Substitutions in a nanobody against an integrase SAM-like domain

The target, an integrase SAM-like N-terminal domain-containing protein from Acidobacteriota: MPGQKLVEYLMPFLLHLAASGLTKKTIQKRVDNVWVLRAEIIRKFQETPRLRKKSVTEIINALLENDGPLLYHSDSEEQQRSFESTCRKLRRHLTDSSARPESTH

The starting nanobody: QVQLQESGGGLVEAGGSLRLSCLGSGLISSLLIVGWFRQAPGKEREFVASIVPSGGSTNYADSVKGRFTISRDNAKNTVYLQMSSLKPEDTAVYYCAGLNRRGDLVWGQGTQVTVSS

Modelled complex:
């Protein structure tokens, strides 16, 4: 099921957020944004069922290309900005975890 | 609604061992993941270890790999952190945290671990 695979894929980032030096309230806000992203992905599957043939990695990378999707029900610029900030952090986390630090000296 | 309570902290000499427990008020298997975090005075919270209750998959911070083991006991509804080869640098308040099905992080109150030289 796409929902369960999405949770498993996103879990390392959720743990990264929990380990941050941020307040518990701020951590929860960012965790909430990750769940919003999951909901948006599920909505896209409902709209375009052929996406279910793609890997979770392909779908998430496409959605994060532009700092995440526009939120369907967002009424505030602040909510959209907060969501996009979390999406940028997720993209960086996914990029860093797939590539090891390299010295270019 | 699952609540988490840590226990097992205390004073221990360097090189010693200690086992922390994280007891749930509801089924820990209902959580998506359970983890241990620690915070020393004046420092940021850091991740220590995590376990997926349904499959038992584990993950560890580099600083504790080979010294700490996270595990679970379904019969006791408890997640454990077995700490070995303890160092003064491991001194911190240790927190248990879990992610519930509603998407909320649930935190315990913390248990103090003090490692003397």
């Amino acid at each position: 099921m796409p929902g369960q695979k999405l949770v498993e894929y996103l879990m390392p980032f959720l743990l990264h957020l929990a380990a941050s030096g941020l307040t518990k309230k701020t951590i929860q806000k960012r965790v909430d944004n990750v769940w919003v992203l999951r909901a948006e992905i599920i909505r896209k599957f409902q709209e375009t069922p052929r996406l279910r043939k793609k890997s979770v990695t392909e779908i998430i990378n496409a959605l994060l290309e532009n700092d995440g999707p526009l939120l369907y029900h967002s009424d505030s610029e602040e909510q959209q900005r907060s969501f996009e900030s979390t999406c940028r952090k997720l993209r960086r986390h996914l990029t860093d975890s797939s590539a090891r630090p390299e010295s270019t000296h | 609604q699952v609540q988490l309570q840590e226990s097992g902290g205390g004073l221990v000499e360097a090189g010693g061992s200690l086992r922390l427990s994280c007891l749930g008020s509801g089924l820990i298997s209902s959580l998506l993941i359970v983890g241990w975090f620690r915070q020393a005075p004046g420092k940021e919270r850091e991740f220590v270890a995590s376990i997926v209750p349904s499959g038992g998959s584990t993950n560890y911070a580099d600083s504790v790999k080979g010294r700490f083991t996270i595990s679970r006991d379904n019969a006791k509804n408890t997640v454990y952190l077995q700490m070995s080869s303890l160092k003064p640098e491991d001194t911190a308040v240790y927190y248990c945290a879990g992610l519930n099905r509603r998407g909320d992080l649930v935190w315990g109150q913390g248990t103090q671990v003090t490692v003397s030289s």

The site is largely helical. At the start, nanobody Ile33 (CDR1) and Ser50 (CDR2) rest on target Leu15, while framework Phe37 and Trp107 cover target Ala18. The CDR3 loop reaches target Met11, Gln28 and Trp35. All substitutions are in the nanobody, and numbering runs sequentially along each chain, without an antibody scheme. Every structure and binding effect here is computed, and none is measured.

Problem. True or false: the Ile33Tyr, Asp104Asn mutant is predicted to bind less tightly than the starting design.

Solution. True, predicted binding is weaker. Ile33 lay against target Met11 and Leu15, and CDR3 Asp104 sat near the like charge of target Asp32. The mutant cannot be placed reliably. Tyrosine may fit poorly there, but either substitution could be responsible.

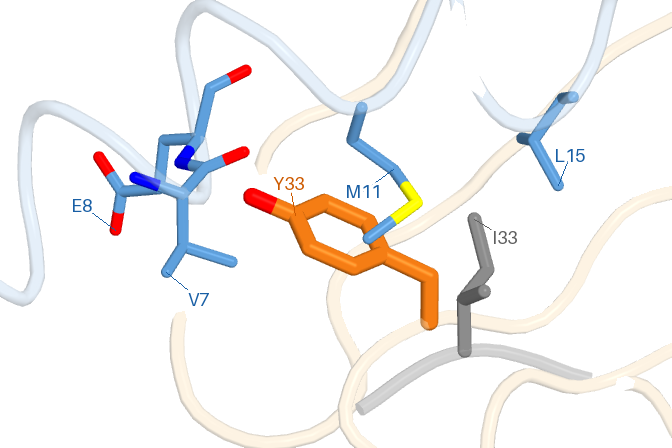
Ile33Tyr near target Met11 and Leu15, with the old side chain gray, the new one orange and target residues blue. Only one of the repeated predictions is pictured each time, with dashes for its possible hydrogen bonds; the text counts only contacts that most of the models share.

Problem. Do Leu99Asp and Gly103Tyr, both in CDR3, improve predicted recognition of the target?

Solution. No, predicted recognition worsens. Leu99 touched target Met11 and Trp35, and the Gly103 backbone hydrogen-bonded to target Gln28 and Trp35. No dependable binding arrangement emerges. Charge on a greasy surface and bulk in place of glycine are both plausible causes.

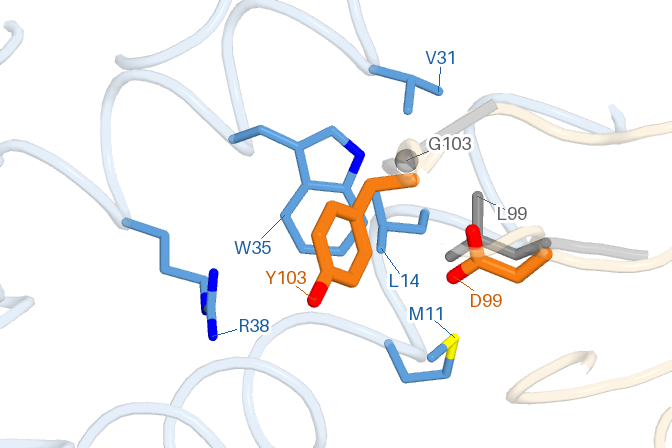
Leu99Asp and Gly103Tyr laid onto the earlier pose, near target Met11, Leu14, Val31 and Trp35.

Problem. Would Asn59Arg with Asp104Gln be expected to disrupt binding?

Solution. No, the pair enhances predicted binding and is carried forward. In CDR2, Asn59 had no steady partner, whereas the longer arginine reaches target Met11 and hydrogen-bonds to the backbone of target Glu8. Gln104 drops the charge near target Asp32 and grazes target Gln28. Other contacts shift too, and the credit cannot be divided.

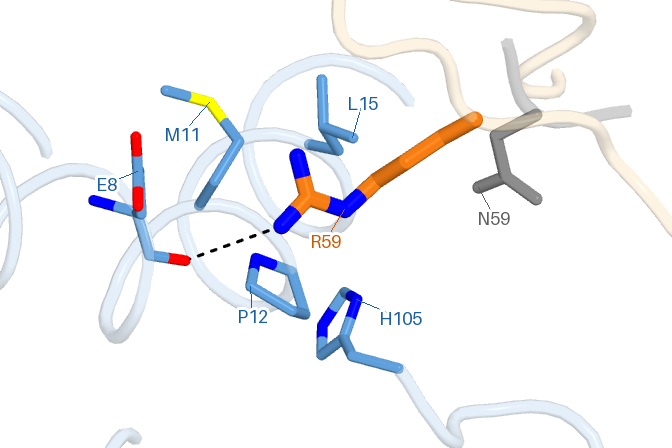
Asn59Arg near target Glu8, Met11, Pro12 and Leu15.

Problem. True or false: the Leu99Glu mutant is predicted to bind less tightly than the best design so far.

Solution. True, predicted binding is far weaker. Leu99 leaned on target Trp35, and with glutamate the model finds no convincing complex. Burying a carboxylate is costly, which probably explains this and would fit the earlier aspartate mutant too.

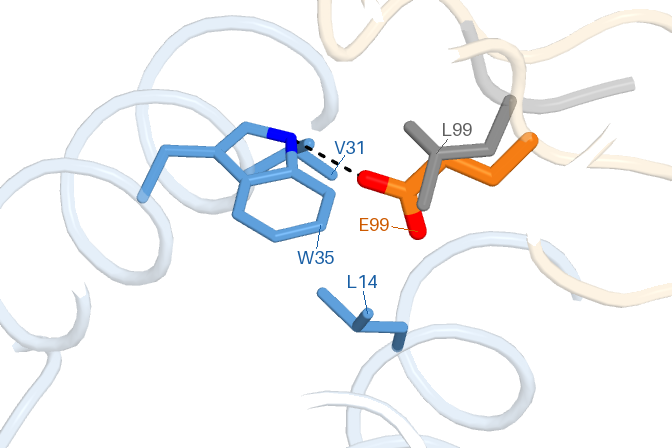
Leu99Glu near target Leu14, Val31 and Trp35.

Problem. Does Gly103Met confer improved recognition in the model?

Solution. No, predicted recognition worsens greatly. Gly103 offered a backbone hydrogen bond to target Gln28, while the methionine mutant has no reliable placement. A long side chain may crowd this spot or change the loop's shape.

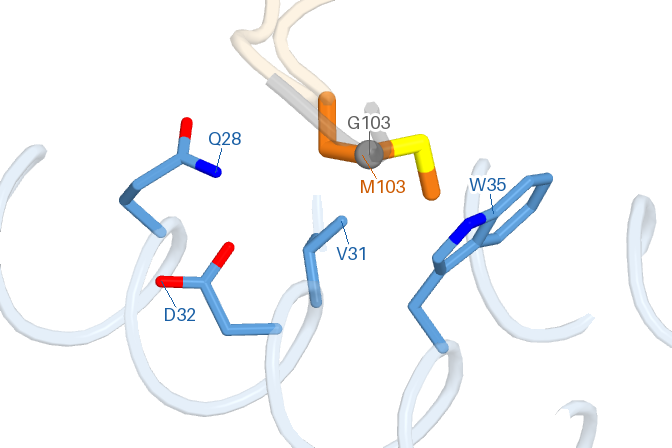
Gly103Met near target Gln28, Val31, Asp32 and Trp35.

Problem. Would Leu105Trp, in CDR3, be expected to disrupt binding?

Solution. No, it enhances predicted binding and is kept. Leu105 made a backbone hydrogen bond to target Gln28. Tryptophan instead spreads across target Leu14, Leu15 and Ala18, and nanobody Leu99 gains contact with target Met11 and Leu14. The broad ring seems to fill out this hydrophobic patch, outweighing some losses elsewhere.

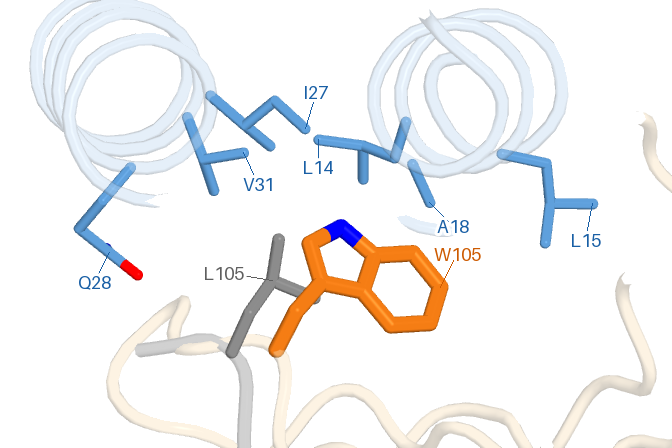
Leu105Trp near target Leu14, Leu15, Ala18 and Gln28.

Problem. True or false: the CDR3 mutant Arg102Lys is predicted to bind less tightly than the best design so far.

Solution. False; predicted binding is roughly equal, and arginine stays. Both side chains are long and positive, and both merely brush target Trp35, so little seems to be at stake.

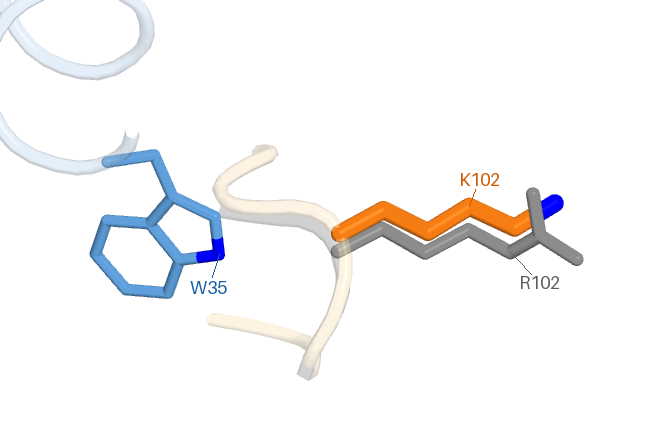
Arg102Lys near target Trp35.

Problem. Do Ser50Ile and Asn100Tyr improve predicted recognition?

Solution. No, predicted recognition worsens. Ile50 meets target Leu15 as serine did, and CDR3 Tyr100, like asparagine, only skims target Trp35. Meanwhile nanobody Leu99 loses target Met11 and Leu14, and Trp105 also loses target Leu14. The added bulk may unsettle existing packing, though neither substitution is isolated.

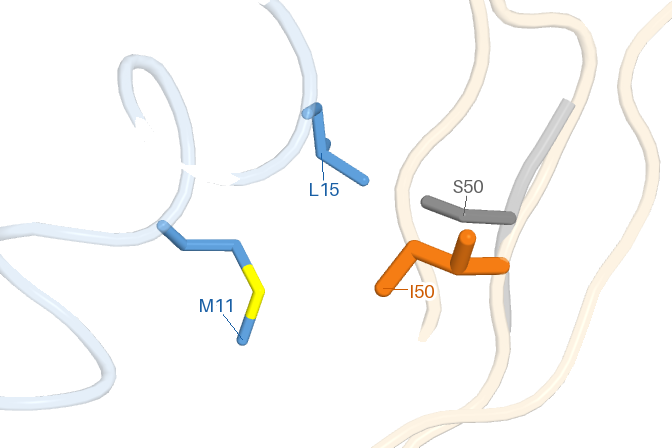
Ser50Ile near target Met11 and Leu15.

Problem. Would Leu32Arg with Trp105Val be expected to disrupt binding?

Solution. Yes, predicted binding is severely disrupted. Leu32 in CDR1 touched target Trp35, and Trp105 covered target Leu14, Leu15 and Ala18. The mutant's position is uncertain. One hydrophobic contact residue becomes charged and another shrinks, and either could do the harm.

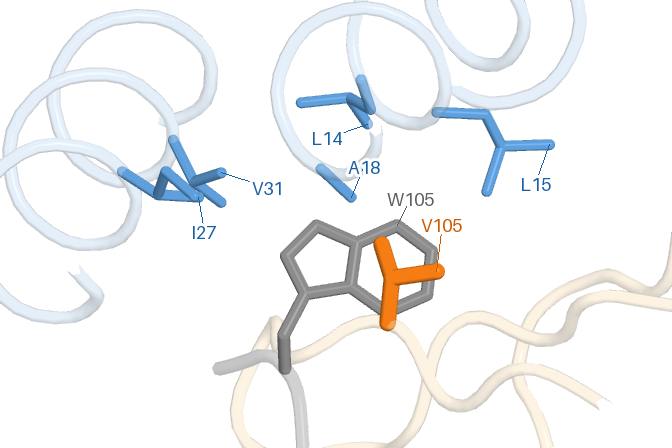
Trp105Val near target Leu14, Leu15 and Ala18.

Problem. True or false: the Gly103Pro, Gln104Glu mutant is predicted to bind less tightly than the best design so far.

Solution. False; it is predicted to bind more tightly, and both substitutions are kept. Pro103 retains the backbone hydrogen bond to target Gln28 and adds packing against target Val31 and Trp35. Glu104 rests on target Gln28 as glutamine did, and nanobody Trp105 gains a hydrogen bond to the backbone of target Leu14. Proline's compact ring may also steady the loop, but its share is not isolated. Position 104 evidently tolerates a negative charge.

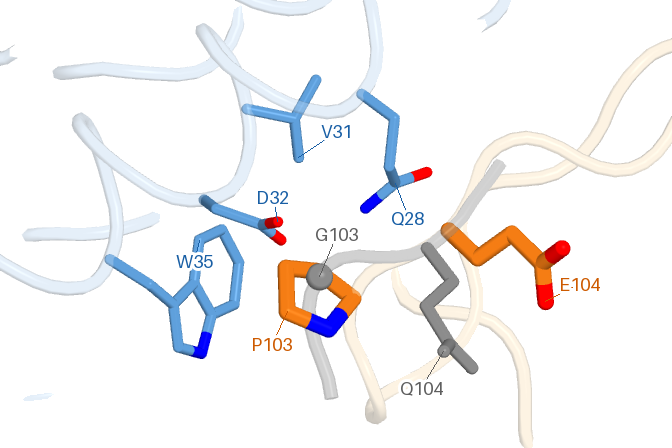
Gly103Pro and Gln104Glu near target Gln28, Val31, Asp32 and Trp35.

Problem. Do Arg59Asp and Pro103Val improve predicted recognition?

Solution. No, predicted recognition is far worse. Arg59 by now lies on target Pro12, a contact that aspartate does not keep. Val103 preserves proline's contacts, but nanobody Leu99 slips off target Leu14. Lost reach at 59 or lost rigidity at 103 might be the cause.

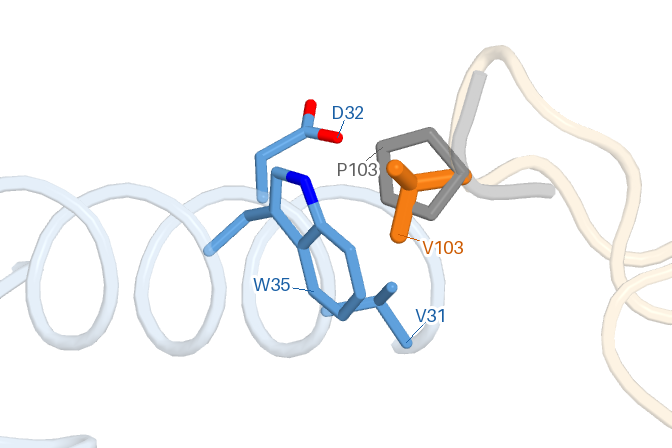
Pro103Val near target Val31, Asp32 and Trp35.

Problem. Would Pro103Tyr be expected to disrupt binding?

Solution. Yes, predicted binding suffers greatly. Tyrosine keeps target Gln28 and Trp35 and adds a hydrogen bond to target Arg38, but gives up target Val31. Nanobody Leu32 also loses target Trp35, and Leu99 loses target Leu14. The large ring apparently costs more in surrounding packing than its new bond repays.

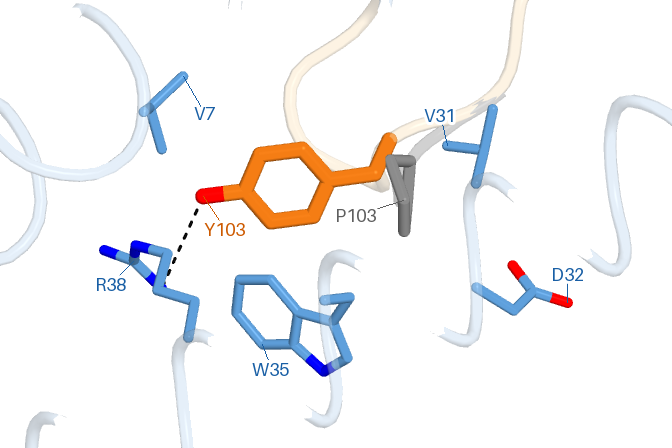
Pro103Tyr near target Val31, Trp35 and Arg38.

Problem. True or false: the Ser50Arg, Trp105Ser mutant is predicted to bind less tightly than the best design so far.

Solution. True, and by a wide margin. Ser50 and Trp105 both touched target Leu15, and the mutant yields no trustworthy complex. Adding charge beside that leucine and removing the ring over it could each be damaging.

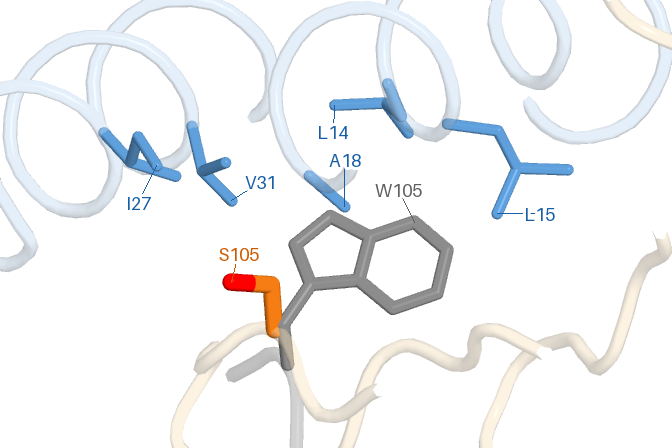
Trp105Ser near target Leu14, Leu15 and Ala18.

Problem. Do Arg101Val and Trp105Pro improve predicted recognition?

Solution. No, predicted recognition falls sharply, and the model cannot settle on a placement. Arg101 in CDR3 hardly met target Trp35, whereas Trp105 supplied packing and a hydrogen bond at target Leu14. Losing the tryptophan is the likelier cause, though that is an inference.

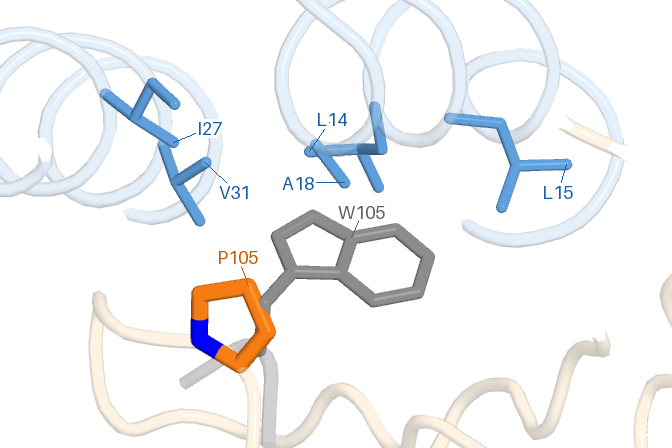
Trp105Pro near target Leu14, Leu15 and Ala18.

Problem. Would Arg59Asn with Trp105Leu be expected to disrupt binding?

Solution. Yes, these two reversions greatly weaken predicted binding. Asn59 lets go of target Pro12. Leu105 touches target Ala18 and regains its backbone bond to target Gln28, but leaves target Leu14 and Leu15. Nanobody Leu99 loses target Met11 and Leu14, mirroring its gains under Leu105Trp and suggesting that tryptophan supports that packing.

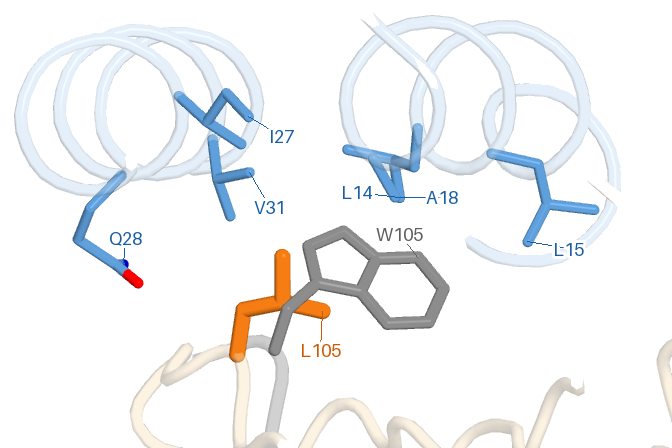
Trp105Leu near target Leu14, Leu15, Ala18 and Gln28.

Problem. True or false: the Ser50Tyr, Thr58Val mutant is predicted to bind less tightly than the best design so far.

Solution. False; predicted binding is about the same, and neither substitution is kept. Tyr50 adds target Met11 to serine's contact with target Leu15, while CDR2 position 58 has no steady partner either way. Nanobody Ile33 loses target Leu15 and Arg59 loses target Pro12, so gains and losses may cancel.

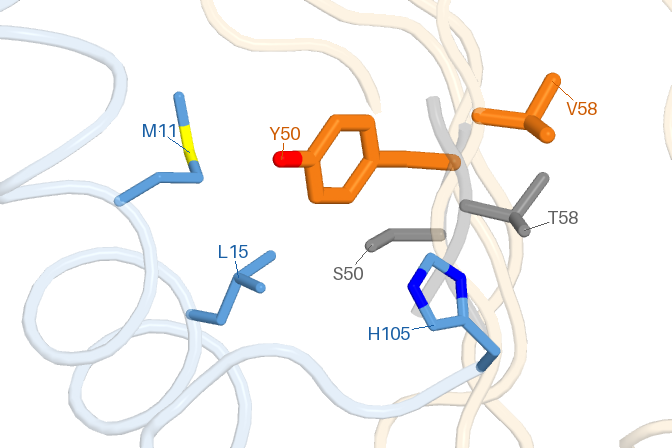
Ser50Tyr near target Met11 and Leu15.

Problem. Do Arg59Asn and Pro103Gly improve predicted recognition?

Solution. No, predicted recognition worsens. Asn59 again loses target Pro12. Gly103 keeps the backbone bond to target Gln28 but no longer presses on target Val31 and Trp35. Nanobody Arg101 regains a backbone bond to target Trp35, apparently too little to compensate.

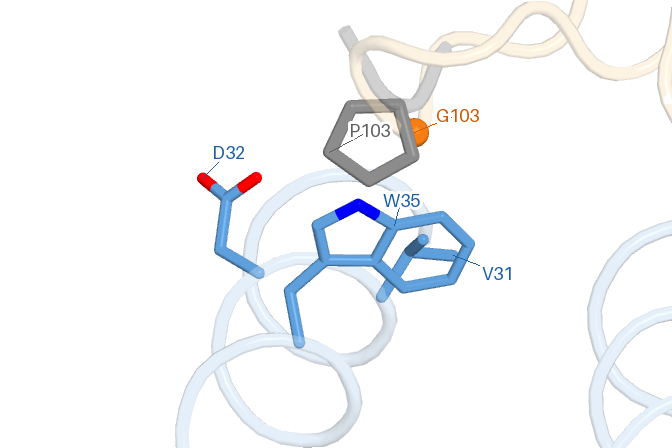
Pro103Gly near target Val31, Asp32 and Trp35.

The best design overall is the Gly103Pro, Gln104Glu mutant, which differs from the start by Asn59Arg, Gly103Pro, Asp104Glu and Leu105Trp. It is predicted to bind far better than the start, with a confidently modelled interface.

Its sequence: QVQLQESGGGLVEAGGSLRLSCLGSGLISSLLIVGWFRQAPGKEREFVASIVPSGGSTRYADSVKGRFTISRDNAKNTVYLQMSSLKPEDTAVYYCAGLNRRPEWVWGQGTQVTVSS

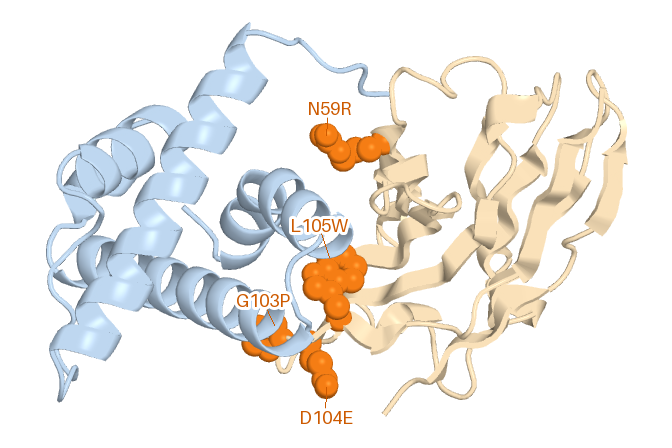
The whole final complex, with the target pale blue, the nanobody pale orange and side chains that differ from the start as orange spheres.

The predictions favor close hydrophobic packing by CDR3. They favor tryptophan at 105 over target Leu14, Leu15 and Ala18, leucine at 99 against target Met11, Leu14 and Trp35, and compact proline at 103 against target Val31 and Trp35, its backbone bonded to target Gln28. Arginine at 59, reaching target Pro12, accompanies the better designs but is never tested alone. Around these, nanobody Leu32 meets target Trp35, Ile33, Phe47 and Ser50 meet target Leu15, and Phe37, Arg45 and Trp107 hold target Ala18. Position 104 accepts glutamine or glutamate, 102 accepts lysine, and extra bulk at 50 shows no benefit. The predictions argue against acidic residues at 99, long or bulky side chains at 103, and smaller ones at 105.